An antibody against this site has to cover exposed strands and an acidic loop where hydrophobic side chains lie among charged ones, burying the former without leaving the latter short of water or a partner. The target is a UbiC transcription regulator-associated domain-containing protein from Paenibacillaceae, and the binder is an antibody Fv.

Target sequence: MPISKYESKFPPVEVFLTRFFDFESDILIFEQETKIPIPTISKGDIIELFEDDYVVKERKFAFNEDAFFTIYRIEMLDF

Starting Fv: VH: EVQLVQSGAEVKKPGASVKVSCKASGYRFTLFFYHWVRQAPGQGLEWIGYILPFEGRTTYRRKFQGRVTMTADTSTSTVYMELSSLRSEDTAVYYCAREGLFYNDLAYWGQGTLVTVSS VL: DVQVTQSPSSLSASVGDRVTITCRSSQSFYEKFGRNLFSWYLHKPGKAPQLLIYEASKLDSGVPDRFSGSGSGTDFTLTISSLQPEDFATYYCQQRFGSEITFGQGTKVEIK

Backbone model:
């Protein structure tokens, strides 16, 4: 199949949105919009947000015409 | 443009079940929380629960736990709420609502579905 | 378990009046993650509810600036600075506690 016939019909992704939800409550903790992707964070990794540590419980990537979404569900480490 | 279109009115007998649908359009269906809220005649708004279609993740108000089931069909961009063991006090207008993209509130609402439970 | 008590239950006012509606949580609301998860809605008979205020004080898109919200902790206020004929409605506050949402019982605003 010729590559030109199956070239992308979507514009380049211009927005990368990363969202961090609290795992238990589904409350949005933090999000960041960027023009380039941020490095991915693996399930089980520890991330510090606002001086608190969280473990990454789940992640998913999602796609639409003009944005790429990275969704993390994180759980606060109390100690 | 975000639109939420609900199924038509239902009349049920006590003990039956009802399944209300809410078809979403506009933005990507699976990434948003969809809530169900009802209003009985002469009463205020009552939150029932939510679903995130992306994961099938649900949370229900304790009062409805065991009687309510929320599901989603990604191929049709539709969320469903099923309420079982119906009683006369379940007579209400049932609304679906979608959260806004960046703030945890109910920014978009369906037109409502009247469910009447009568003997 | 958590209750949100809205006051008053109803009121009558004239066009141009300043109207204040309050909500009080039966337990303290904490601003987890730096966010105040409190909202106000307008509901007219035969129509779907409409979001007015989110995060206690932020106006939703298209909402007239005569509406304002304030408060934190357990006490929240919706103010209509100059009541208009189209503001005849029932108003609900809403607070999120963890994964659950609780509405106030509503305030019916009647135009004299």
């Amino acid at each position: 199949m010729p590559i030109s016939k199956y070239e992308s019909k979507f514009p380049p992704v211009e927005v990368f949105l990363t969202r961090f939800f609290d795992f238990e409550s589904d409350i949005l903790i933090f999000e960041q919009e960027t023009k380039i992707p941020i490095p991915t964070i693996s399930k089980g990794d520890i991330i510090e947000l606002f001086e608190d540590d969280y473990v990454v419980k789940e992640r998913k990537f999602a796609f639409n015409e003009d944005a790429f979404f990275t969704i993390y569900r994180i759980e606060m480490l109390d100690f | 443009e975000v639109q939420l279109v609900q199924s038509g009115a239902e009349v049920k007998k006590p003990g039956a079940s009802v399944k209300v649908s809410c078809k979403a359009s506009g933005y990507r269906f699976t990434l948003f929380f969809y809530h169900w809220v009802r209003q009985a005649p002469g009463q205020g708004l009552e939150w029932i629960g939510y679903i995130l279609p992306f994961e099938g993740r649900t949370t229900y108000r304790r009062k409805f736990q065991g009687r309510v089931t929320m599901t989603a069909d990604t191929s049709t961009s539709t969320v469903y709420m099923e309420l079982s063991s119906l009683r006369s006090e379940d007579t209400a207008v049932y609304y679906c609502a979608r959260e806004g993209l960046f703030y945890n509130d109910l920014a978009y609402w369906g037109q409502g579905t009247l469910v009447t439970v009568s003997s | 378990d958590v209750q949100v008590t809205q006051s008053p239950s109803s009121l009558s006012a004239s066009v141009g009046d300043r109207v204040t509606i309050t909500c009080r949580s039966s337990q303290s609301f904490y601003e987890k993650f730096g966010r105040n998860l409190f909202s106000w809605y307008l509901h007219k008979p035969g129509k779907a509810p409409q979001l007015l205020i989110y995060e206690a004080s932020k106006l939703d898109s298209g909402v007239p600036d005569r509406f304002s919200g304030s408060g934190s902790g357990t006490d929240f206020t919706l103010t209509i600075s100059s009541l208009q004929p189209e503001d005849f409605a029932t108003y609900y506050c809403q607070q999120r506690f963890g994964s659950e949402i609780t509405f106030g019982q509503g305030t019916k605003v009647e135009i004299k």

All structures and effects on binding described here are computed, and none is measured at the bench. Numbering runs sequentially along each chain and follows no antibody scheme. Binder residues are marked heavy or light, and unmarked residues belong to the target. Each mutant is built on and compared with the template, the best design so far.

Light L37I changes a CDR-L1 leucine that rests against target I27. The mutation is predicted to be neutral, and the template stays. Isoleucine only grazes I27, which suggests that the leucine's exact fit matters little.

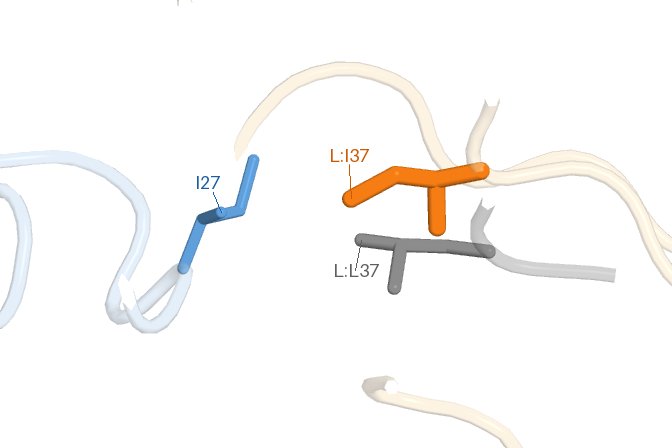
Light L37I is shown beside target I27, with the old side chain in gray, the new one in orange and the target in blue. The close-ups each come from a single predicted structure, whose polar contacts are dashed; only those that persist from model to model count as bonds in the text.

Light R96T replaces a CDR-L3 arginine that hydrogen bonds to the backbone of S25 in the acidic loop. It is expected to reduce affinity and is dropped. The complex cannot be modelled reliably, so any new contacts are unknown, but threonine is probably too short to reach the same backbone group.

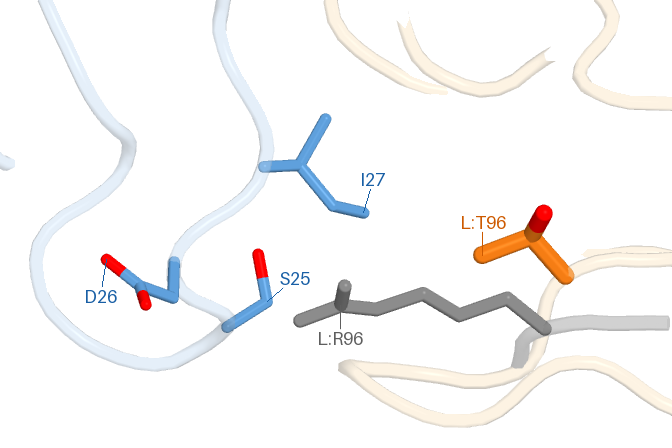
Light R96T is shown with target S25, D26 and I27.

In CDR-H2, heavy Y50H alters a tyrosine that both lies against D26 and hydrogen bonds to it. This mutation is expected to hurt, so the tyrosine remains. No dependable binding geometry emerges. Histidine can also donate a hydrogen bond, but its smaller ring may not place the donor where the aspartate needs it.

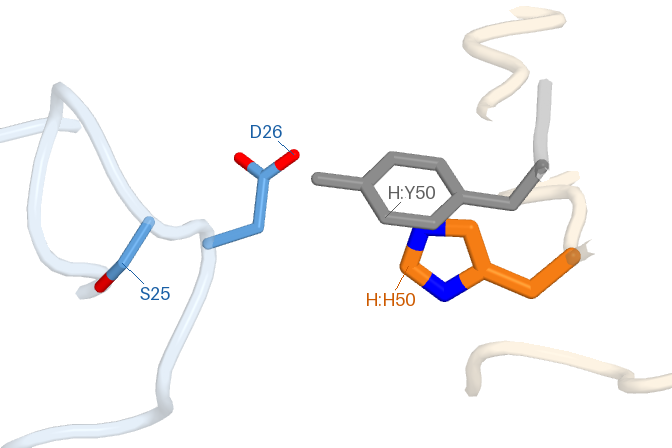
Heavy Y50H appears alongside target S25 and D26.

The next mutant pairs heavy L101Y in CDR-H3 with light L37W. The heavy-chain leucine only brushes R19, while the light-chain leucine sits on I27. Together the mutations are expected to enhance affinity, and this mutant becomes the template. Heavy Y101 lies against E31 and hydrogen bonds to it, and light W37 covers I27. Elsewhere, heavy E55 no longer sits near the like charge of E58, and heavy R57 loses its hydrogen bond to the F23 backbone. A new polar contact, broader packing and less repulsion could all contribute, and neither mutation can be credited alone.

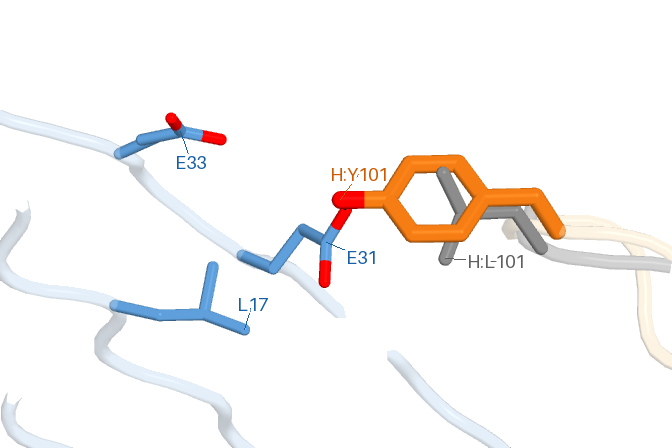
Heavy L101Y is shown with target L17, E31 and E33, with the old binder superimposed on the new pose.

Light G98K adds a side chain in CDR-L3, where glycine makes only glancing contact with S25 and I27. The prediction is strongly beneficial, and the lysine joins the template. It lies along E24 and forms a salt bridge with it, although light F33 loses contact with Y54 and M76. The likely gain comes from giving an acidic loop residue a partner of opposite charge, which glycine cannot supply.

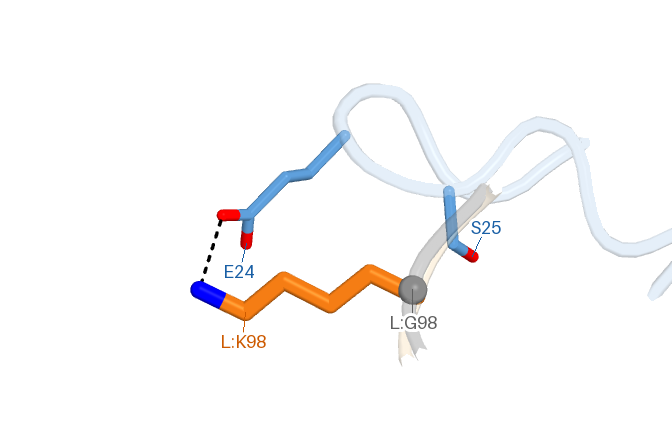
Light G98K is drawn with target E24 and S25.

Heavy L31I reshapes a CDR-H1 residue whose side chain meets F69 and whose backbone hydrogen bonds to R19. On this template it is predicted to be deleterious and is not adopted. Isoleucine keeps both interactions and adds packing against R19. Heavy Y27, heavy R28 and heavy F54 also gain contacts, while light R35 loses its hydrogen bond to the L28 backbone. That loss may matter, but the contacts do not clearly explain the result.

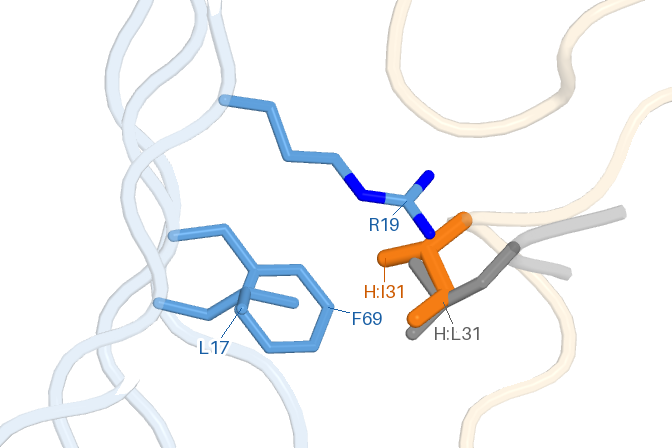
Heavy L31I is shown among target L17, R19 and F69.

Heavy F33M, heavy Y101L and light R96Q come together in one mutant. Heavy F33 in CDR-H1 presses against F21 and D26, heavy Y101 has no persistent contact in the current template, and light R96 bonds to the S25 backbone. The combination is expected to reduce affinity sharply and is set aside. It yields no trustworthy model of the complex. Losing the aromatic ring or the arginine's reach is a plausible cause, the latter in keeping with light R96T, but the effects cannot be separated.

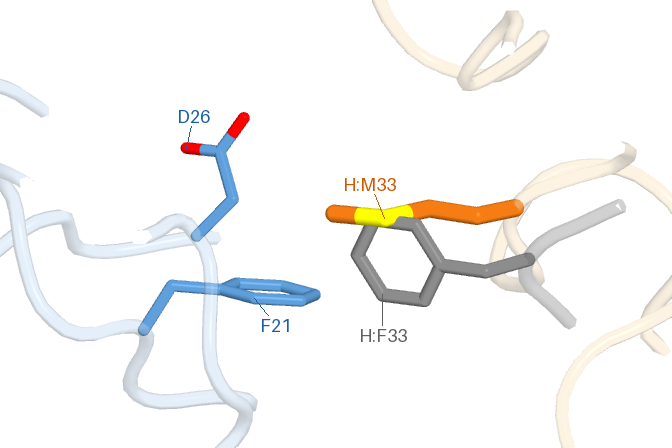
Heavy F33M appears with target F21 and D26.

Heavy Y101R puts a positive charge in place of the CDR-H3 tyrosine that lacks a stable partner. Alone, it is expected to hurt, and the template is unchanged. The arginine finds no lasting contact either. Heavy R28, heavy T30 and heavy F54 gain polar contacts with D66, N64 and K60 respectively, while light F29 comes off I27. An unpaired charge and the lost packing may outweigh those gains, though the cause is uncertain.

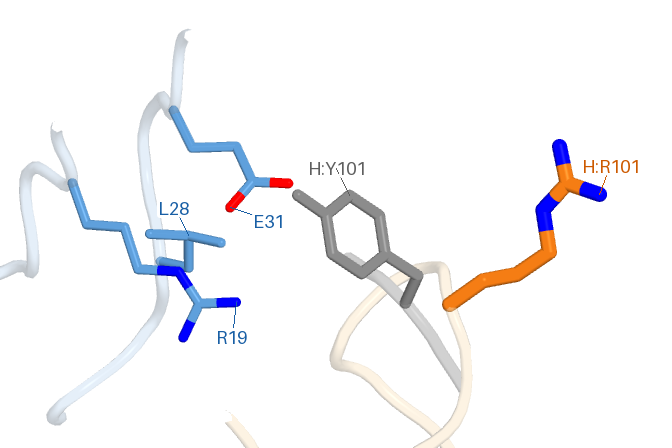
Heavy Y101R is drawn with target R19, L28 and E31.

Another mutant combines heavy L31I and heavy Y101R with heavy E55D in CDR-H2. In the template, heavy L31 contacts R19 and F69, heavy Y101 is unengaged, and heavy E55 forms a salt bridge with R73. The set is predicted to be beneficial, and all three mutations are carried forward. Heavy R101 now forms salt bridges with E31 and E33 and a backbone hydrogen bond to R19. Heavy I31 keeps its backbone bond and nestles among L17, R19, F69 and I71. Heavy D55 retains the bridge to R73, despite lying near E58. Heavy R28, heavy F32 and heavy F54 gain contacts, while heavy R57 gives up its salt bridge with D26.

Two mutations that are each expected to hurt alone thus belong to a favorable set. Perhaps the shorter aspartate lets the heavy chain settle differently, or perhaps the other two mutations support each other. No mutant distinguishes these explanations.

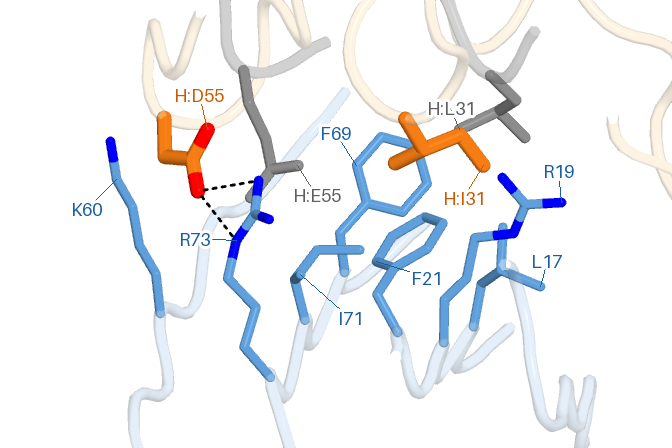
Heavy L31I and heavy E55D are shown with target L17, R19, F21, K60, F69, I71 and R73.

Light F29L removes a CDR-L1 ring that leans on I27. Predicted affinity is essentially unchanged, and the template keeps phenylalanine. Leucine makes no consistent contact with the target, so this packing appears dispensable, possibly because other light-chain rings also cover I27.

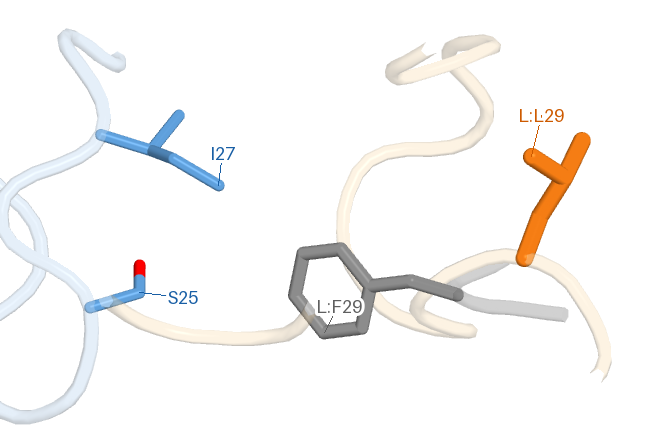
Light F29L appears beside target S25 and I27.

Heavy R28V replaces a CDR-H1 arginine that pairs with E33 and lies against F69. The mutation is expected to reduce affinity and is not kept. Valine still touches F69 but cannot form the salt bridge, and it is probably too small to compensate with added packing.

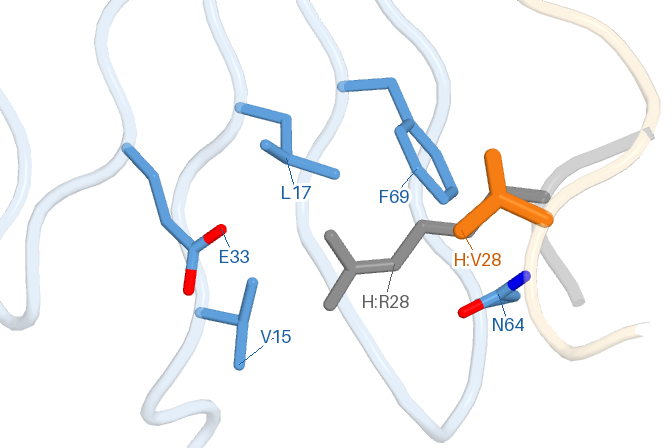
Heavy R28V is shown with target V15, L17, E33, N64 and F69.

Heavy Y27R, light K32R and light F33M change CDR-H1 and CDR-L1 at once. Heavy Y27 hydrogen bonds to D66, light K32 forms salt bridges with D22 and E24, and light F33 covers D22, I27 and I29. The net effect is predicted to be neutral, leaving the template as it is. Heavy R27 makes a salt bridge with D66, whereas light R32 merely skims M76 and light M33 holds only I29. A gain on the heavy chain may offset losses on the light chain, or each change may matter little.

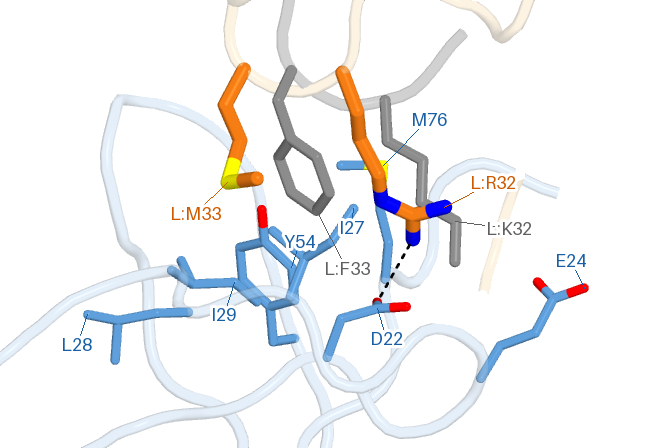
Light F33M and light K32R are drawn with target D22, E24, I27, L28, I29, Y54 and M76.

Heavy R28H puts a small ring in place of the arginine that contacts E33 and F69. It is expected neither to help nor to hurt, and arginine stays. Histidine lacks the salt bridge but lies against L17 as well as F69. Set beside valine, this suggests that wider packing can make up for the lost charge pair.

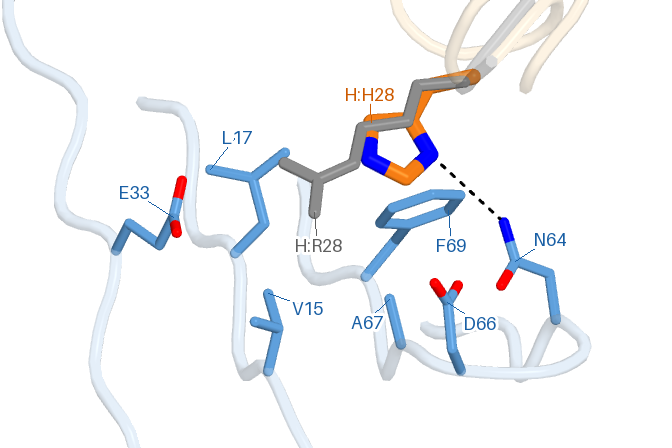
Heavy R28H is shown amid target V15, L17, E33, N64, D66, A67 and F69.

Heavy L52E introduces an acid into CDR-H2, where leucine is in marginal contact with F21 and R73. The mutation is predicted to be strongly deleterious and is discarded. Glutamate finds no stable partner, heavy D55 loses its salt bridge with R73, and heavy I31 and heavy F32 no longer pack against R19. A carboxylate near F21 and the already acidic heavy D55 probably unsettles the surrounding interface. A residue with little direct contact is not necessarily free to vary.

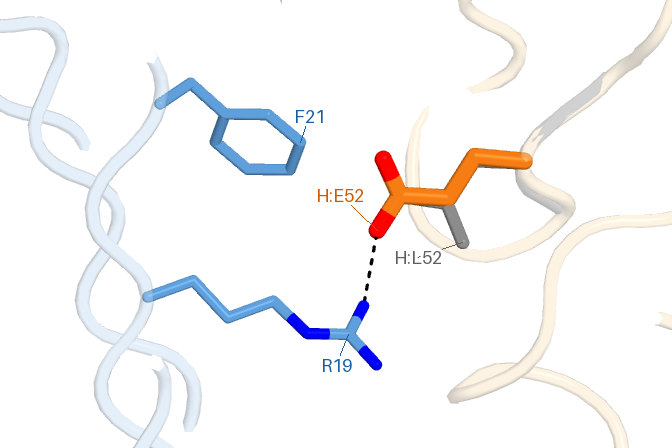
Heavy L52E is shown with target R19 and F21, with the old binder overlaid on the new pose.

Heavy R28W exchanges the arginine, with its bridge to E33 and its contact with F69, for a large aromatic side chain. This is expected to help, and the mutant becomes the template. Tryptophan spreads across V15, L17, A67 and F69, while heavy I31 loses contact with L17. Covering this hydrophobic patch on the strands appears to be worth more than the salt bridge.

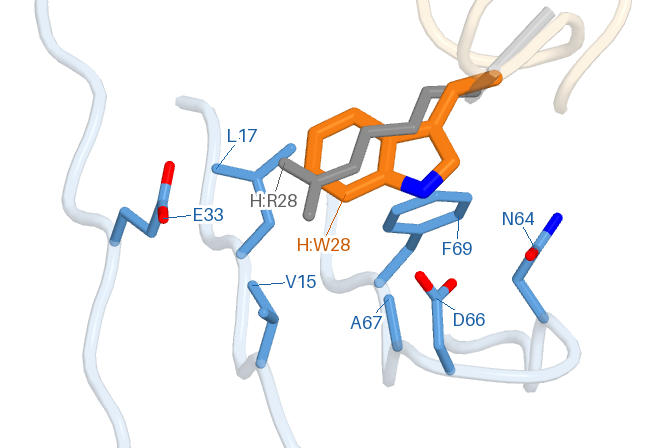
Heavy R28W appears with target V15, L17, E33, N64, D66, A67 and F69.

Heavy W28M substitutes a flexible hydrophobic chain for the ring system spanning V15, L17, A67 and F69. Affinity is expected to fall, so tryptophan is retained. Methionine reaches only L17 and F69. Heavy I31 regains L17 and heavy R101 packs against E31, but heavy Y27 loses its hydrogen bond to D66. Taken with valine and histidine, the result suggests that this position rewards a broad, flat surface more than hydrophobicity alone.

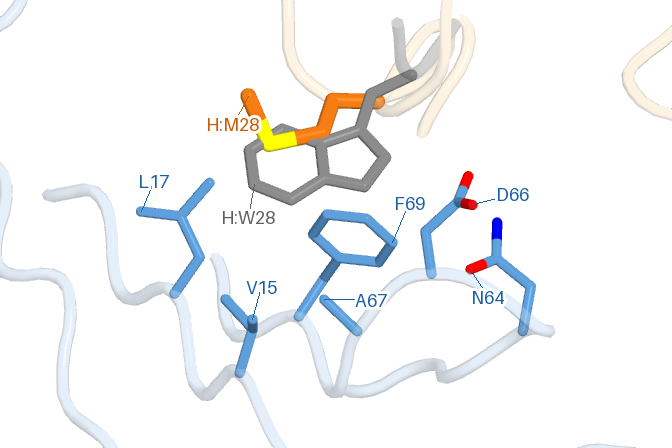
Heavy W28M is drawn with target V15, L17, N64, D66, A67 and F69.

The best design overall is the template established by heavy R28W. Relative to the start it carries heavy R28W, heavy L31I, heavy E55D, heavy L101R, light L37W and light G98K. Its interface is modelled with confidence, and the mutations together are expected to enhance affinity greatly.

Final Fv: VH: EVQLVQSGAEVKKPGASVKVSCKASGYWFTIFFYHWVRQAPGQGLEWIGYILPFDGRTTYRRKFQGRVTMTADTSTSTVYMELSSLRSEDTAVYYCAREGRFYNDLAYWGQGTLVTVSS VL: DVQVTQSPSSLSASVGDRVTITCRSSQSFYEKFGRNWFSWYLHKPGKAPQLLIYEASKLDSGVPDRFSGSGSGTDFTLTISSLQPEDFATYYCQQRFKSEITFGQGTKVEIK

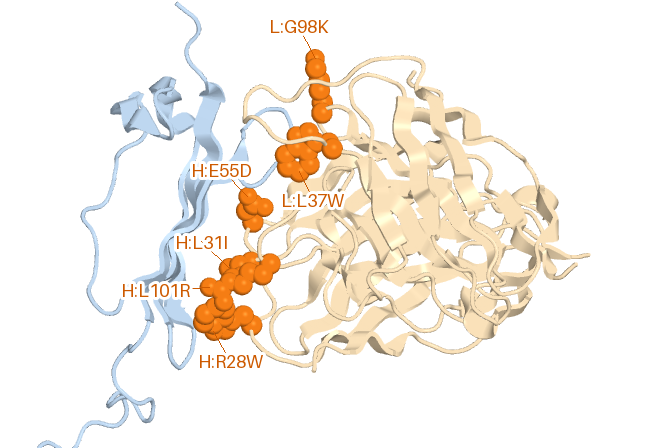
The whole final complex is shown with the target in pale blue, the binder in pale orange and the side chains that differ from the start as orange spheres.

On the target's strands, the predictions favor broad hydrophobic cover bordered by paired charges. Tryptophan is the best residue tried at heavy 28, over V15, L17, A67 and F69, and heavy I31 and heavy F54 extend the cover to I71. Around them, heavy R101 pairs with E31 and E33, and heavy D55 with R73. Heavy I31, heavy D55 and heavy R101 are best transferred as a set, since their predicted benefit appears only in combination.

At the acidic loop, the predictions favor a lysine at light 98 to meet E24, an arginine at light 96 to reach the S25 backbone, and a tyrosine at heavy 50 to bond to D26. Aromatic residues at heavy 33 and light 37 cover F21 and I27 respectively, although their separate contributions are untested. CDR-L1 appears to offer the most room for variation. The predictions argue against shortening the donors at heavy 50 and light 96, placing an acid at heavy 52, or using a small aliphatic residue at heavy 28. They also suggest that added positive charge helps on this acidic surface only where it can reach a partner.